# Sequence edits in a minibinder for 2-hydroxychromene-2-carboxylate isomerase

The binder covers a hydrophobic patch of helices and loops, rimmed by polar and charged side chains, on 2-hydroxychromene-2-carboxylate isomerase from Sphingobium xenophagum. All structures and binding outcomes here are computed, and none is measured.

Target sequence: MTKTIDFYFDFISPFSYLAQVKLPDLARRTGCVIEYRPIDIPEAKIAAGNYGPSNREVVPKIKVMMADLERWAAKYEVPLTFPASFACSDWNCAALYARGQDQAEAFVTAAYHRIWGIGIDPRDQNELRGCAEDVGLDADALCEFVRSPAGQGEYRKARTQAYQRGVFGAPMMFVDDQIFWGNDRLDFLESYLLD

Starting 63-residue binder: SIKDLVRLALWVLISNPDYLKMDKEERKKDFRELVEDLREAYPDEEEKEEIKEAGEELIKKMF

The predicted pose of the binder on its target:
């Protein structure tokens, strides 16, 4: 019986980018399928009651976080380039359009490559349109979906369902009754699936 | 790089639930304060200046 990995992601997350680098091959090796589920990280934190730390608590962690991102990117042999902005909501919504066209994996892979591999500005609609075209999607239809009340409604529904299920951040991978949080838990996810 | 470090600092702010409650000027002020705190955490004067410059650049570009 084919298992489904629910992959909760947000394009603002470099850690979700790192998880996407590995997940497709992991799913293939374990005979699983991936369901791509976009969220909004700040909103997920509010829903979970996880209010952020003060600036004084954040400063010591920033150097460690940067080093860890660089280590993972090097280990995974992928570029890591910070995007020119973090306005990724349209891209998250666009992933739902891509999912409806059975192109979620291709779109999410291409989108992460543009945003975190190349470091484009996610505010640039030409980048979003180009991403759609690269994976064979109708760029006009995708952008119309994102702007539409129906598309925004679908994205809002996806976020609400995630938070009701206990999603509090990204990346999070749900399979069976198991939850794995972070790209640094992919080895545990794989071990579980091979067991 | 120092530029990426300061961008990661901005990412941390954007990921904070409090950010959703702020208007543009509050976000800008909050980021300036974080950049100053980050700058003060570095002992090297050249790195301090790079942090300051990267912060000002992002304010112009993203705010």
């Amino acid at each position: 019986m084919t298992k489904t990995i629910d992959f909760y992601f947000d394009f603002i997350s470099p850690f979700s980018y790192l998880a996407q680098v590995k997940l497709p091959d992991l799913a293939r090796r374990t005979g699983c399928v991936i369901e791509y589920r976009p969220i909004d990280i700040p909103e997920a934190k509010i829903a979970a009651g996880n209010y952020g730390p003060s600036n004084r608590e954040v400063v010591p962690k920033i150097k460690v976080m940067m080093a860890d991102l660089e280590r993972w990117a090097a280990k995974y042999e992928v570029p890591l380039t910070f995007p020119a902005s973090f306005a990724c909501s349209d891209w998250n919504c666009a992933a739902l359009y891509a999912r409806g066209q059975d192109q979620a994996e291709a779109f999410v892979t291409a989108a992460y490559h543009r945003i975190w591999g190349i470091g484009i500005d996610p505010r640039d609609q030409n980048e979003l349109r180009g991403c759609a075209e690269d994976v064979g999607l109708d760029a006009d239809a995708l952008c119309e979906f994102v702007r539409s009340p129906a598309g925004q409604g679908e994205y809002r529904k996806a976020r609400t369902q995630a938070y009701q299920r206990g999603v509090f951040g990204a990346p999070m991978m749900f399979v069976d009754d198991q939850i794995f949080w972070g790209n640094d838990r992919l080895d545990f996810l794989e071990s579980y699936l091979l067991d | 790089s120092i530029k990426d470090l300061v961008r990661l600092a901005l990412w941390v702010l954007i990921s904070n639930p409090d950010y959703l409650k702020m208007d543009k000027e509050e976000r800008k002020k909050d980021f300036r304060e974080l950049v100053e705190d980050l700058r003060e955490a570095y002992p090297d004067e050249e790195e301090k200046e790079e942090i300051k410059e990267a912060g000002e650049e992002l304010i112009k570009k993203m705010f």

Helix 1 of the binder lies against target Ile62, Met65, Met66, Phe82 and Phe86, and the other helices reach the surrounding surface. Every edit is in the binder. Each variant is compared with the parent sequence, the best design up to that point.

(1) The first variant carries Asp4Gln, Glu40Asp and Ala41Ser. It is predicted to bind slightly more strongly than the parent sequence. Gln4 still rests on target Met66 and Phe82 and adds a hydrogen bond to the Phe82 backbone. Ser41 hydrogen-bonds to target Lys63, where alanine only grazes target Val59, and position 40 has no lasting contact. Either new polar link could contribute, and all three edits are kept.

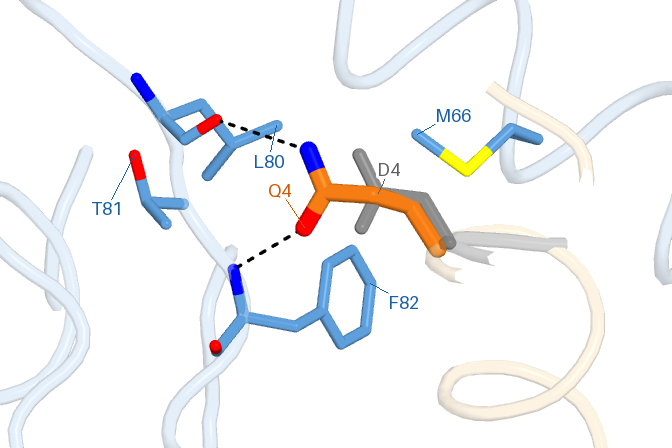
Asp4Gln, with the old side chain gray, the new one orange, and target Met66, Leu80, Thr81 and Phe82 blue. Only one of the repeated predictions is pictured each time, with dashes for its possible hydrogen bonds; the text goes by what most predictions agree on, which may be fewer bonds.

(2) Put simply, Leu38Met and Met62Leu are predicted to make the binder stick more tightly. Position 38 stays loosely beside target Val59. Leu62 keeps methionine's contact with target Ser85 but not Ala84, and binder Lys61 loses a backbone hydrogen bond to target Arg123. The contacts do not explain the gain. Both edits are carried forward.

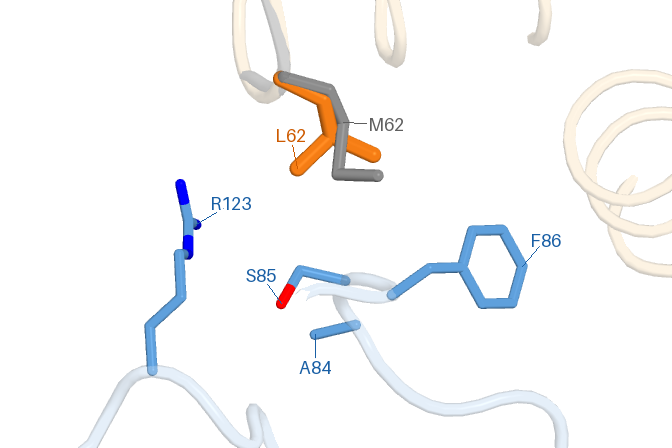
Met62Leu beside target Ala84, Ser85, Phe86 and Arg123.

(3) The Asp37Lys, Tyr42Phe and Leu62Asn variant is expected to bind more tightly than the parent sequence. Asn62 trades packing on target Ser85 for a hydrogen bond to the target Ala84 backbone, a suitable partner for an amide. Position 37 still brushes target Val59, and the ring at 42 stays on target Lys63. Binder Gln4 and Arg7 also rearrange their hydrogen bonds, so no edit takes sole credit. All three are kept.

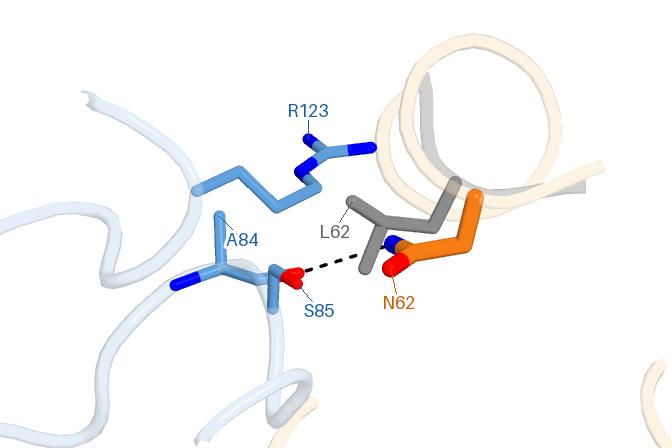
Leu62Asn beside target Ala84, Ser85 and Arg123.

(4) Leu13Ala and Met38Leu are evaluated together. This variant is predicted to bind about as strongly as the parent sequence, which stands. Ala13 largely withdraws from target Glu57, while leucine covers target Val59 as methionine does. Methionine therefore seems unnecessary at position 38.

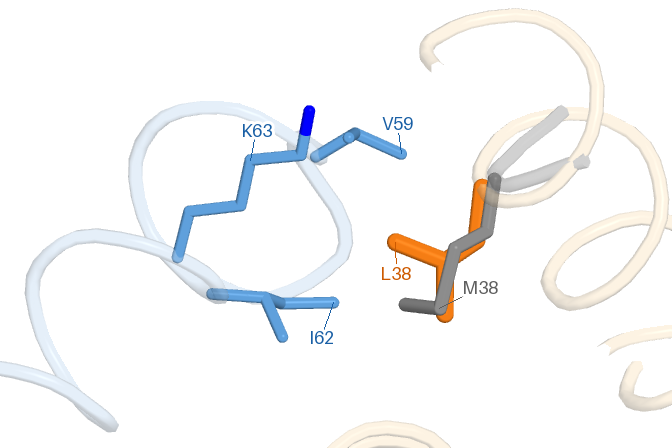
Met38Leu near target Val59, Ile62 and Lys63.

(5) Lys61Ile alone makes the modelled binder stick slightly more tightly and is adopted. Both residues lie on target Ala84 and hydrogen-bond through their backbone to target Arg123. Removing a positive charge near that arginine may help, although the unchanged contacts leave the cause open.

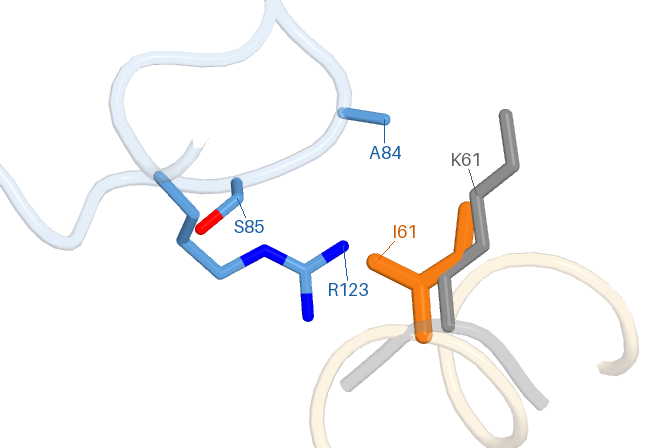
Lys61Ile near target Ala84, Ser85 and Arg123.

(6) The Trp11Phe, Ser15Thr and Phe42Tyr variant is expected to bind about as well as the parent sequence and is set aside. Lacking the indole NH, Phe11 loses the hydrogen bond to the target Ile12 backbone, but it nestles against target Ile12, Ser13, Pro14 and Phe86. Thr15 keeps its backbone bond to target Lys45 and also touches target Ile41. Tyr42 remains on target Lys63.

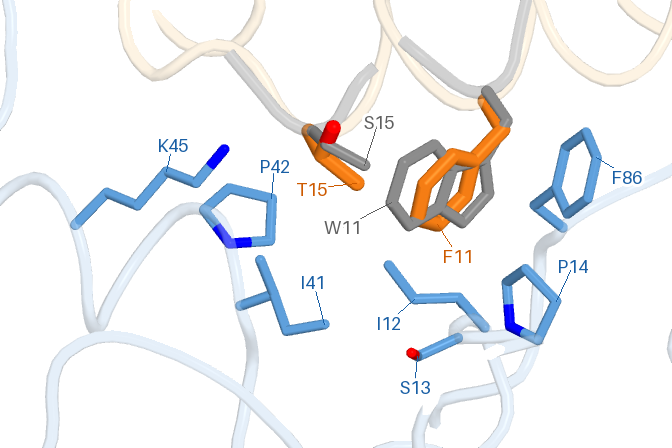
Trp11Phe and Ser15Thr with target Ile12, Pro14, Ile41, Lys45 and Phe86.

(7) The next variant combines Trp11Phe, Leu20Val and Lys28Arg. Its predicted binding roughly matches that of the parent sequence, which is retained. Phe11 again exchanges a hydrogen bond for packing around target Ile12 and Ser13. The shorter Val20 still reaches target Pro42 and Ile46, and position 28 makes no persistent contact.

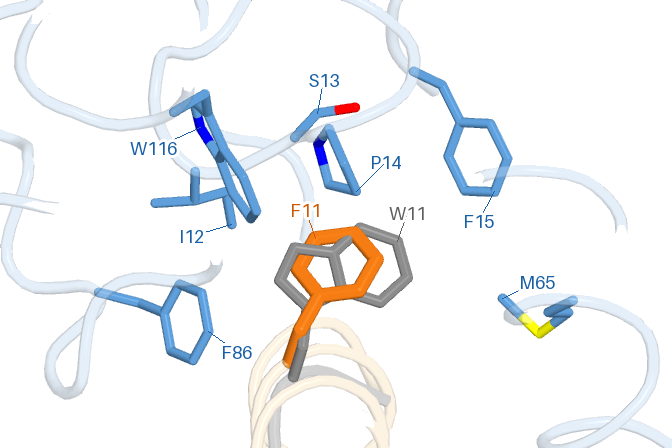
Trp11Phe among target Ile12, Ser13, Pro14, Phe15 and Phe86.

(8) Together, Asn16Leu and Pro17Trp are predicted to make the binder stick less tightly, and both are dropped. Leucine cannot reproduce asparagine's hydrogen bond to target Glu57. Trp17 leaves proline's seat on target Lys45 and Ile46 to pack and hydrogen-bond at target Tyr51 and Gly52. Those contacts, and a new salt bridge from binder Asp18 to target Arg56, apparently fail to compensate.

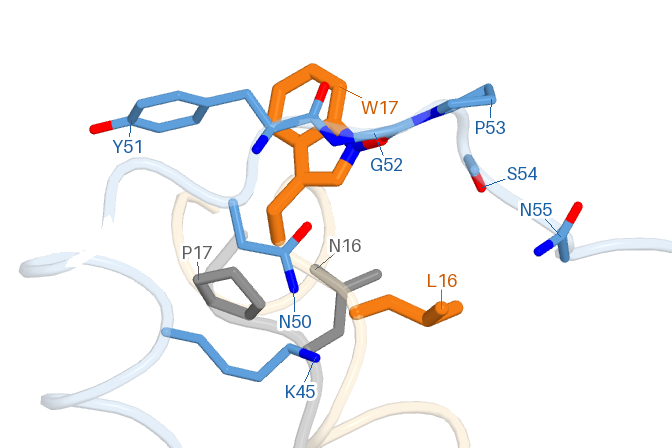
Pro17Trp and Asn16Leu with target Lys45, Tyr51, Gly52, Ser54 and Asn55.

(9) The Asp18Ser and Met38Val variant should, by prediction, bind about as well as the parent sequence. Ser18 gives up the contact with target Gly52, while Val38 maintains the one with target Val59, suggesting that a small aliphatic residue suffices there. Neither edit is kept.

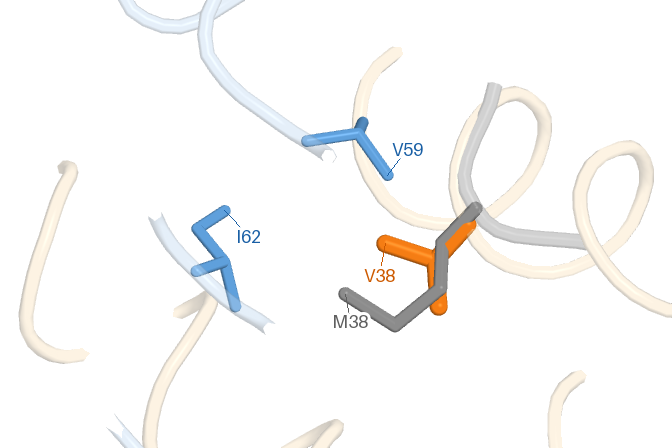
Met38Val beside target Val59 and Ile62.

(10) Trp11Ile, Asp18Thr and Leu20Ile are evaluated as a set. Computed binding is about as strong as before, and the parent sequence stays. Ile11 loses the bond to target Ile12 and settles against target Phe82, Phe86 and Trp116, so this hydrophobic site seems to accept an aliphatic side chain. Thr18 moves from target Gly52 to a hydrogen bond with Ser54, which could mask a loss. Ile20 keeps target Pro42 but swaps Ile46 for Glu43.

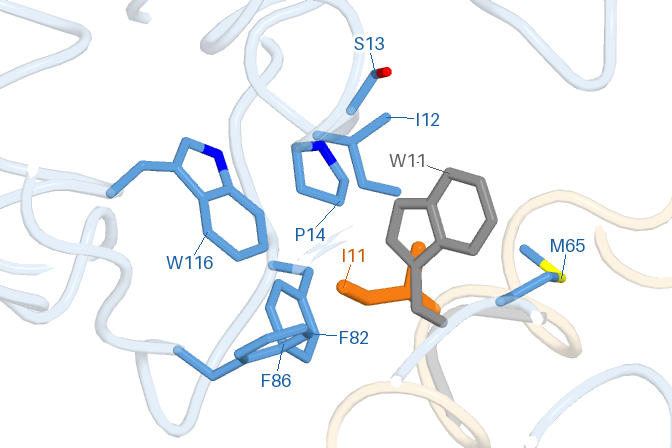
Trp11Ile among target Ile12, Phe82, Phe86 and Trp116.

(11) In short, Pro17Trp and Ile61Gln make the modelled binder stick less tightly, and they are discarded. Trp17 only skims target Ile46 and Ser54 in place of proline's packing, and binder Leu20 loses target Pro42. Gln61 keeps the backbone bond to target Arg123 but leaves target Ala84. Either edit could be responsible.

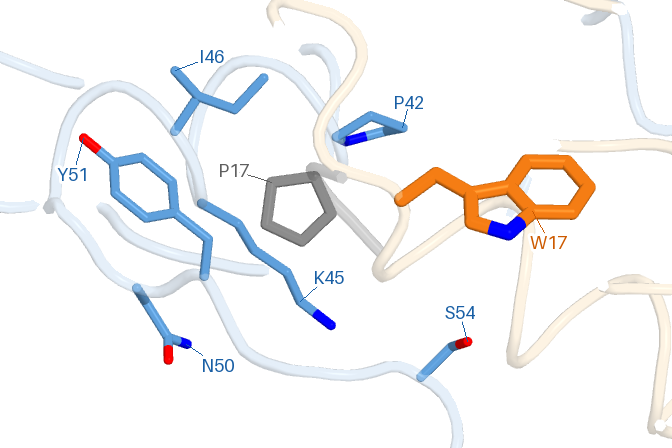
Pro17Trp near target Pro42, Lys45, Ile46 and Ser54.

(12) The Asp18Gly variant is expected to bind about as well as the parent sequence and is not adopted. Packing on target Gly52 disappears, while binder Asn16 gains a hydrogen bond to target Arg56. The side chain at position 18 appears dispensable.

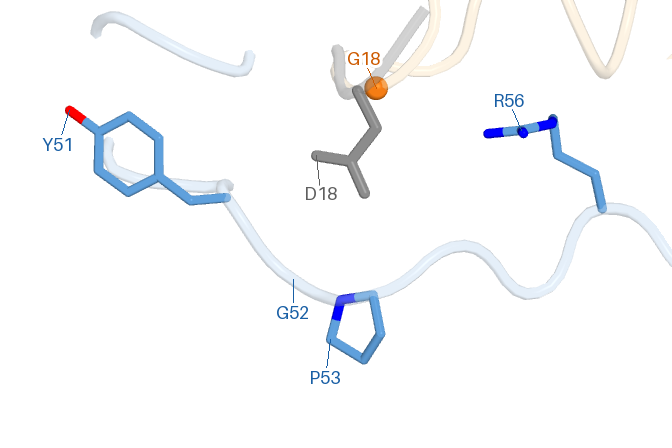
Asp18Gly beside target Tyr51, Gly52, Pro53 and Arg56.

(13) This variant pairs Leu20Val with Glu47Asp. It is predicted to bind about as strongly as the parent sequence, which remains in place. Valine again preserves leucine's hydrophobic contacts with target Pro42 and Ile46, and neither acid at position 47 steadily engages the target.

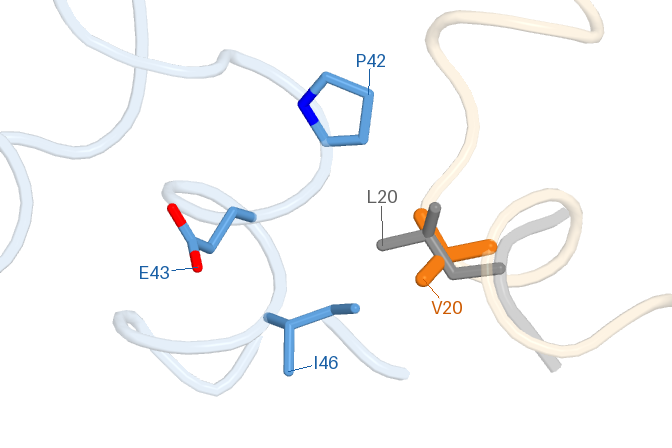
Leu20Val beside target Pro42, Glu43 and Ile46.

(14) Leu13Ala, Ile14Val and Phe42Tyr are predicted to make the binder stick slightly less tightly and are not kept. Ala13 leaves target Glu57, and binder Gln4 loses its bond to the target Phe82 backbone. Val14 and Tyr42 still meet target Phe86 and Lys63, respectively. Trimming two neighbouring hydrophobic residues may carry a small cost, but no edit is isolated.

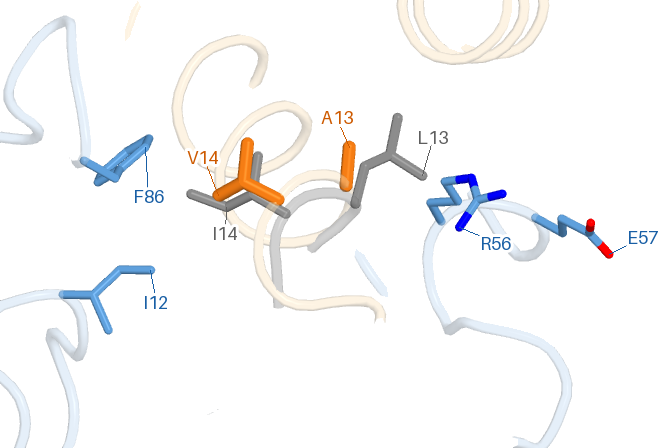
Ile14Val and Leu13Ala with target Ile12, Arg56, Glu57 and Phe86.

(15) The Gln4Ser variant is expected to bind about as well as the parent sequence, so glutamine stays. Serine touches target Met66 but gives up packing on target Thr81 and Phe82 and the hydrogen bond to the Phe82 backbone. That bond therefore seems inessential, or is offset by new contacts such as binder Leu8 on target Leu69.

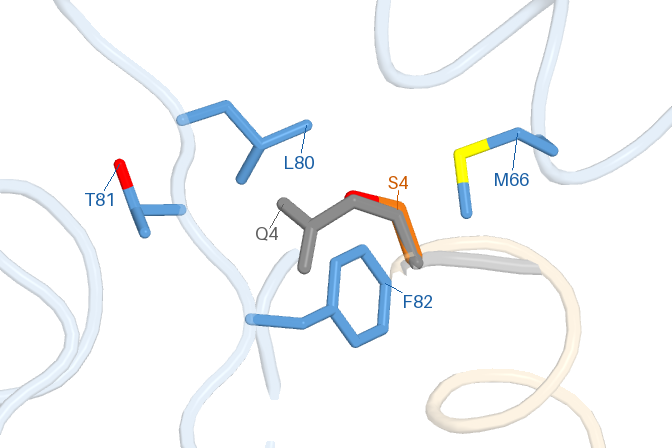
Gln4Ser near target Met66, Leu80, Thr81 and Phe82.

(16) Gln4Thr and Pro17Ile are evaluated together. The variant is predicted to bind more weakly than the parent sequence and is dropped. Thr4 lies on target Met66 and Phe82 without glutamine's hydrogen bond, and Ile17 keeps target Ile46 but loses Lys45. Since serine is tolerated at position 4, the likelier cause is the loss of proline, whose rigid ring may set the start of helix 2.

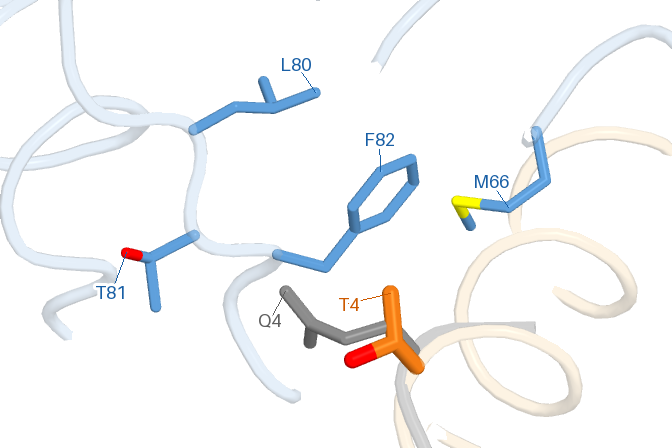
Gln4Thr near target Met66, Leu80, Thr81 and Phe82.

(17) Put simply, Ser15Thr and Tyr19Phe are predicted to make the binder stick more tightly, and both enter the parent sequence. Thr15 keeps serine's backbone hydrogen bond to target Lys45, and neither ring at position 19 has a stable target contact. The contacts offer no explanation, although an effect on the binder's own packing is possible.

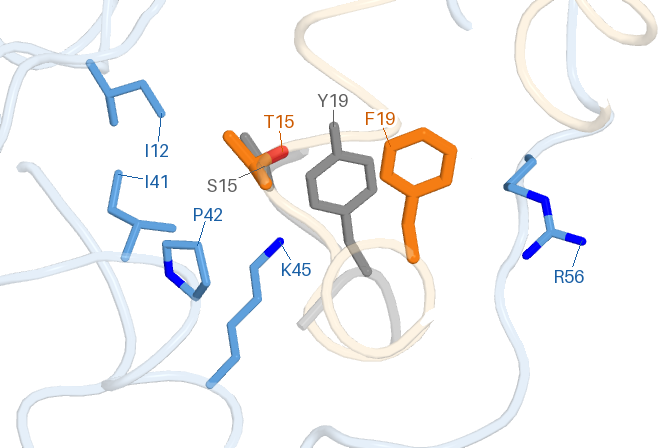
Ser15Thr and Tyr19Phe with target Ile12, Ile41, Pro42, Lys45 and Arg56.

(18) The Trp11Phe and Ile14Val variant is expected to bind about as well as the parent sequence, which stands. Phe11 again replaces the hydrogen bond to target Ile12 with packing, and it loses target Phe15 and Met65. Val14 no longer reaches target Ile12. Both still cover target Phe86, which may be enough.

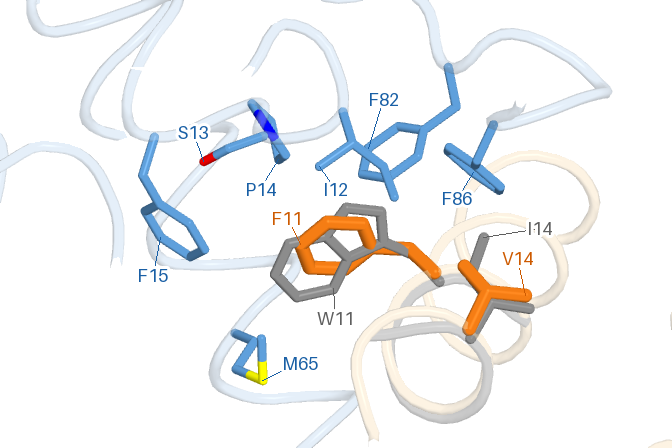
Trp11Phe and Ile14Val among target Ile12, Pro14, Phe15, Met65 and Phe86.

(19) This variant carries Leu10Gly, Ile14Val and Asn16Asp. It is predicted to bind more weakly than the parent sequence and is not kept. Gly10 all but loses target Phe86, Val14 leaves target Ile12, and binder Gln4 loses its bonds to the target backbone. Asp16 gains a hydrogen bond to target Ser54, which asparagine only grazes, and a salt bridge to target Arg56. Glycine is a plausible cause because it removes hydrophobic surface and tends to destabilize helices, but it is not tested alone.

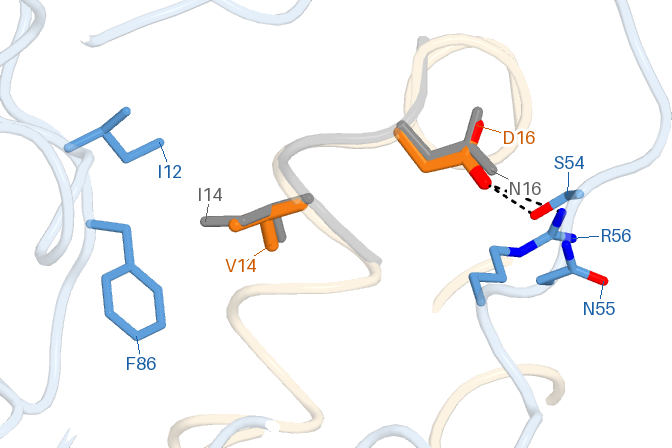
Asn16Asp and Ile14Val with target Ile12, Ser54, Arg56 and Phe86.

Variant 17 is the best design overall. Its predicted binding is far better than that of the starting binder, and its interface is modelled with confidence. It carries Asp4Gln, Ser15Thr, Tyr19Phe, Asp37Lys, Leu38Met, Glu40Asp, Ala41Ser, Tyr42Phe, Lys61Ile and Met62Asn.

Final sequence: SIKQLVRLALWVLITNPDFLKMDKEERKKDFRELVEKMRDSFPDEEEKEEIKEAGEELIKINF

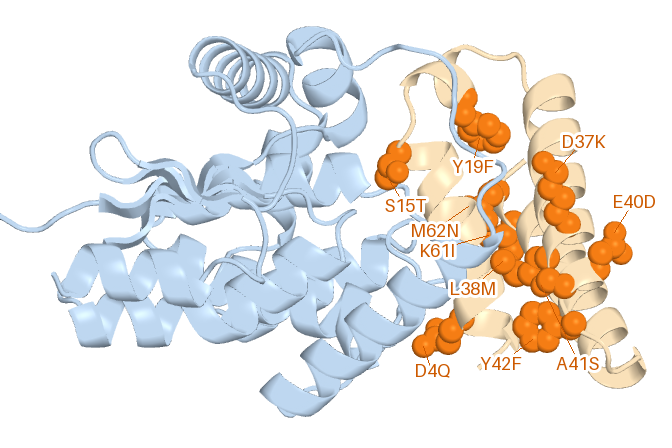
The final complex, with the target pale blue, the binder pale orange and the side chains that differ from the start as orange spheres.

Against this target, the predictions favor a hydrophobic face on helix 1, with binder Leu5, Leu8, Leu10, Trp11, Val12 and Ile14 covering target Ile62, Met65, Met66, Phe82 and Phe86. Binder positions 5, 8 and 12 are never edited, so their role is inferred from contacts alone. Exact size seems flexible at several sites: position 11 accepts tryptophan, phenylalanine or isoleucine, and positions 20 and 38 accept various aliphatic residues against target Pro42 and Val59, respectively.

At the rim, the favored designs have proline at 17 against target Lys45 and Ile46, serine at 41 and phenylalanine at 42 beside target Lys63, and isoleucine at 61 with a hydrogen-bonding asparagine at 62 near target Ala84. Of these, only the slight benefit of Ile61 is isolated. Binder Thr15 and Phe19 are favored as a pair, while positions 4 and 18 tolerate smaller residues.

The predictions disfavor variants with a bulky replacement for binder Pro17, glycine at 10, or leucine or aspartate at 16, although each of these comes with other edits. They also argue against giving up existing packing for an extra hydrogen bond or salt bridge to the target stretch from Tyr51 to Arg56.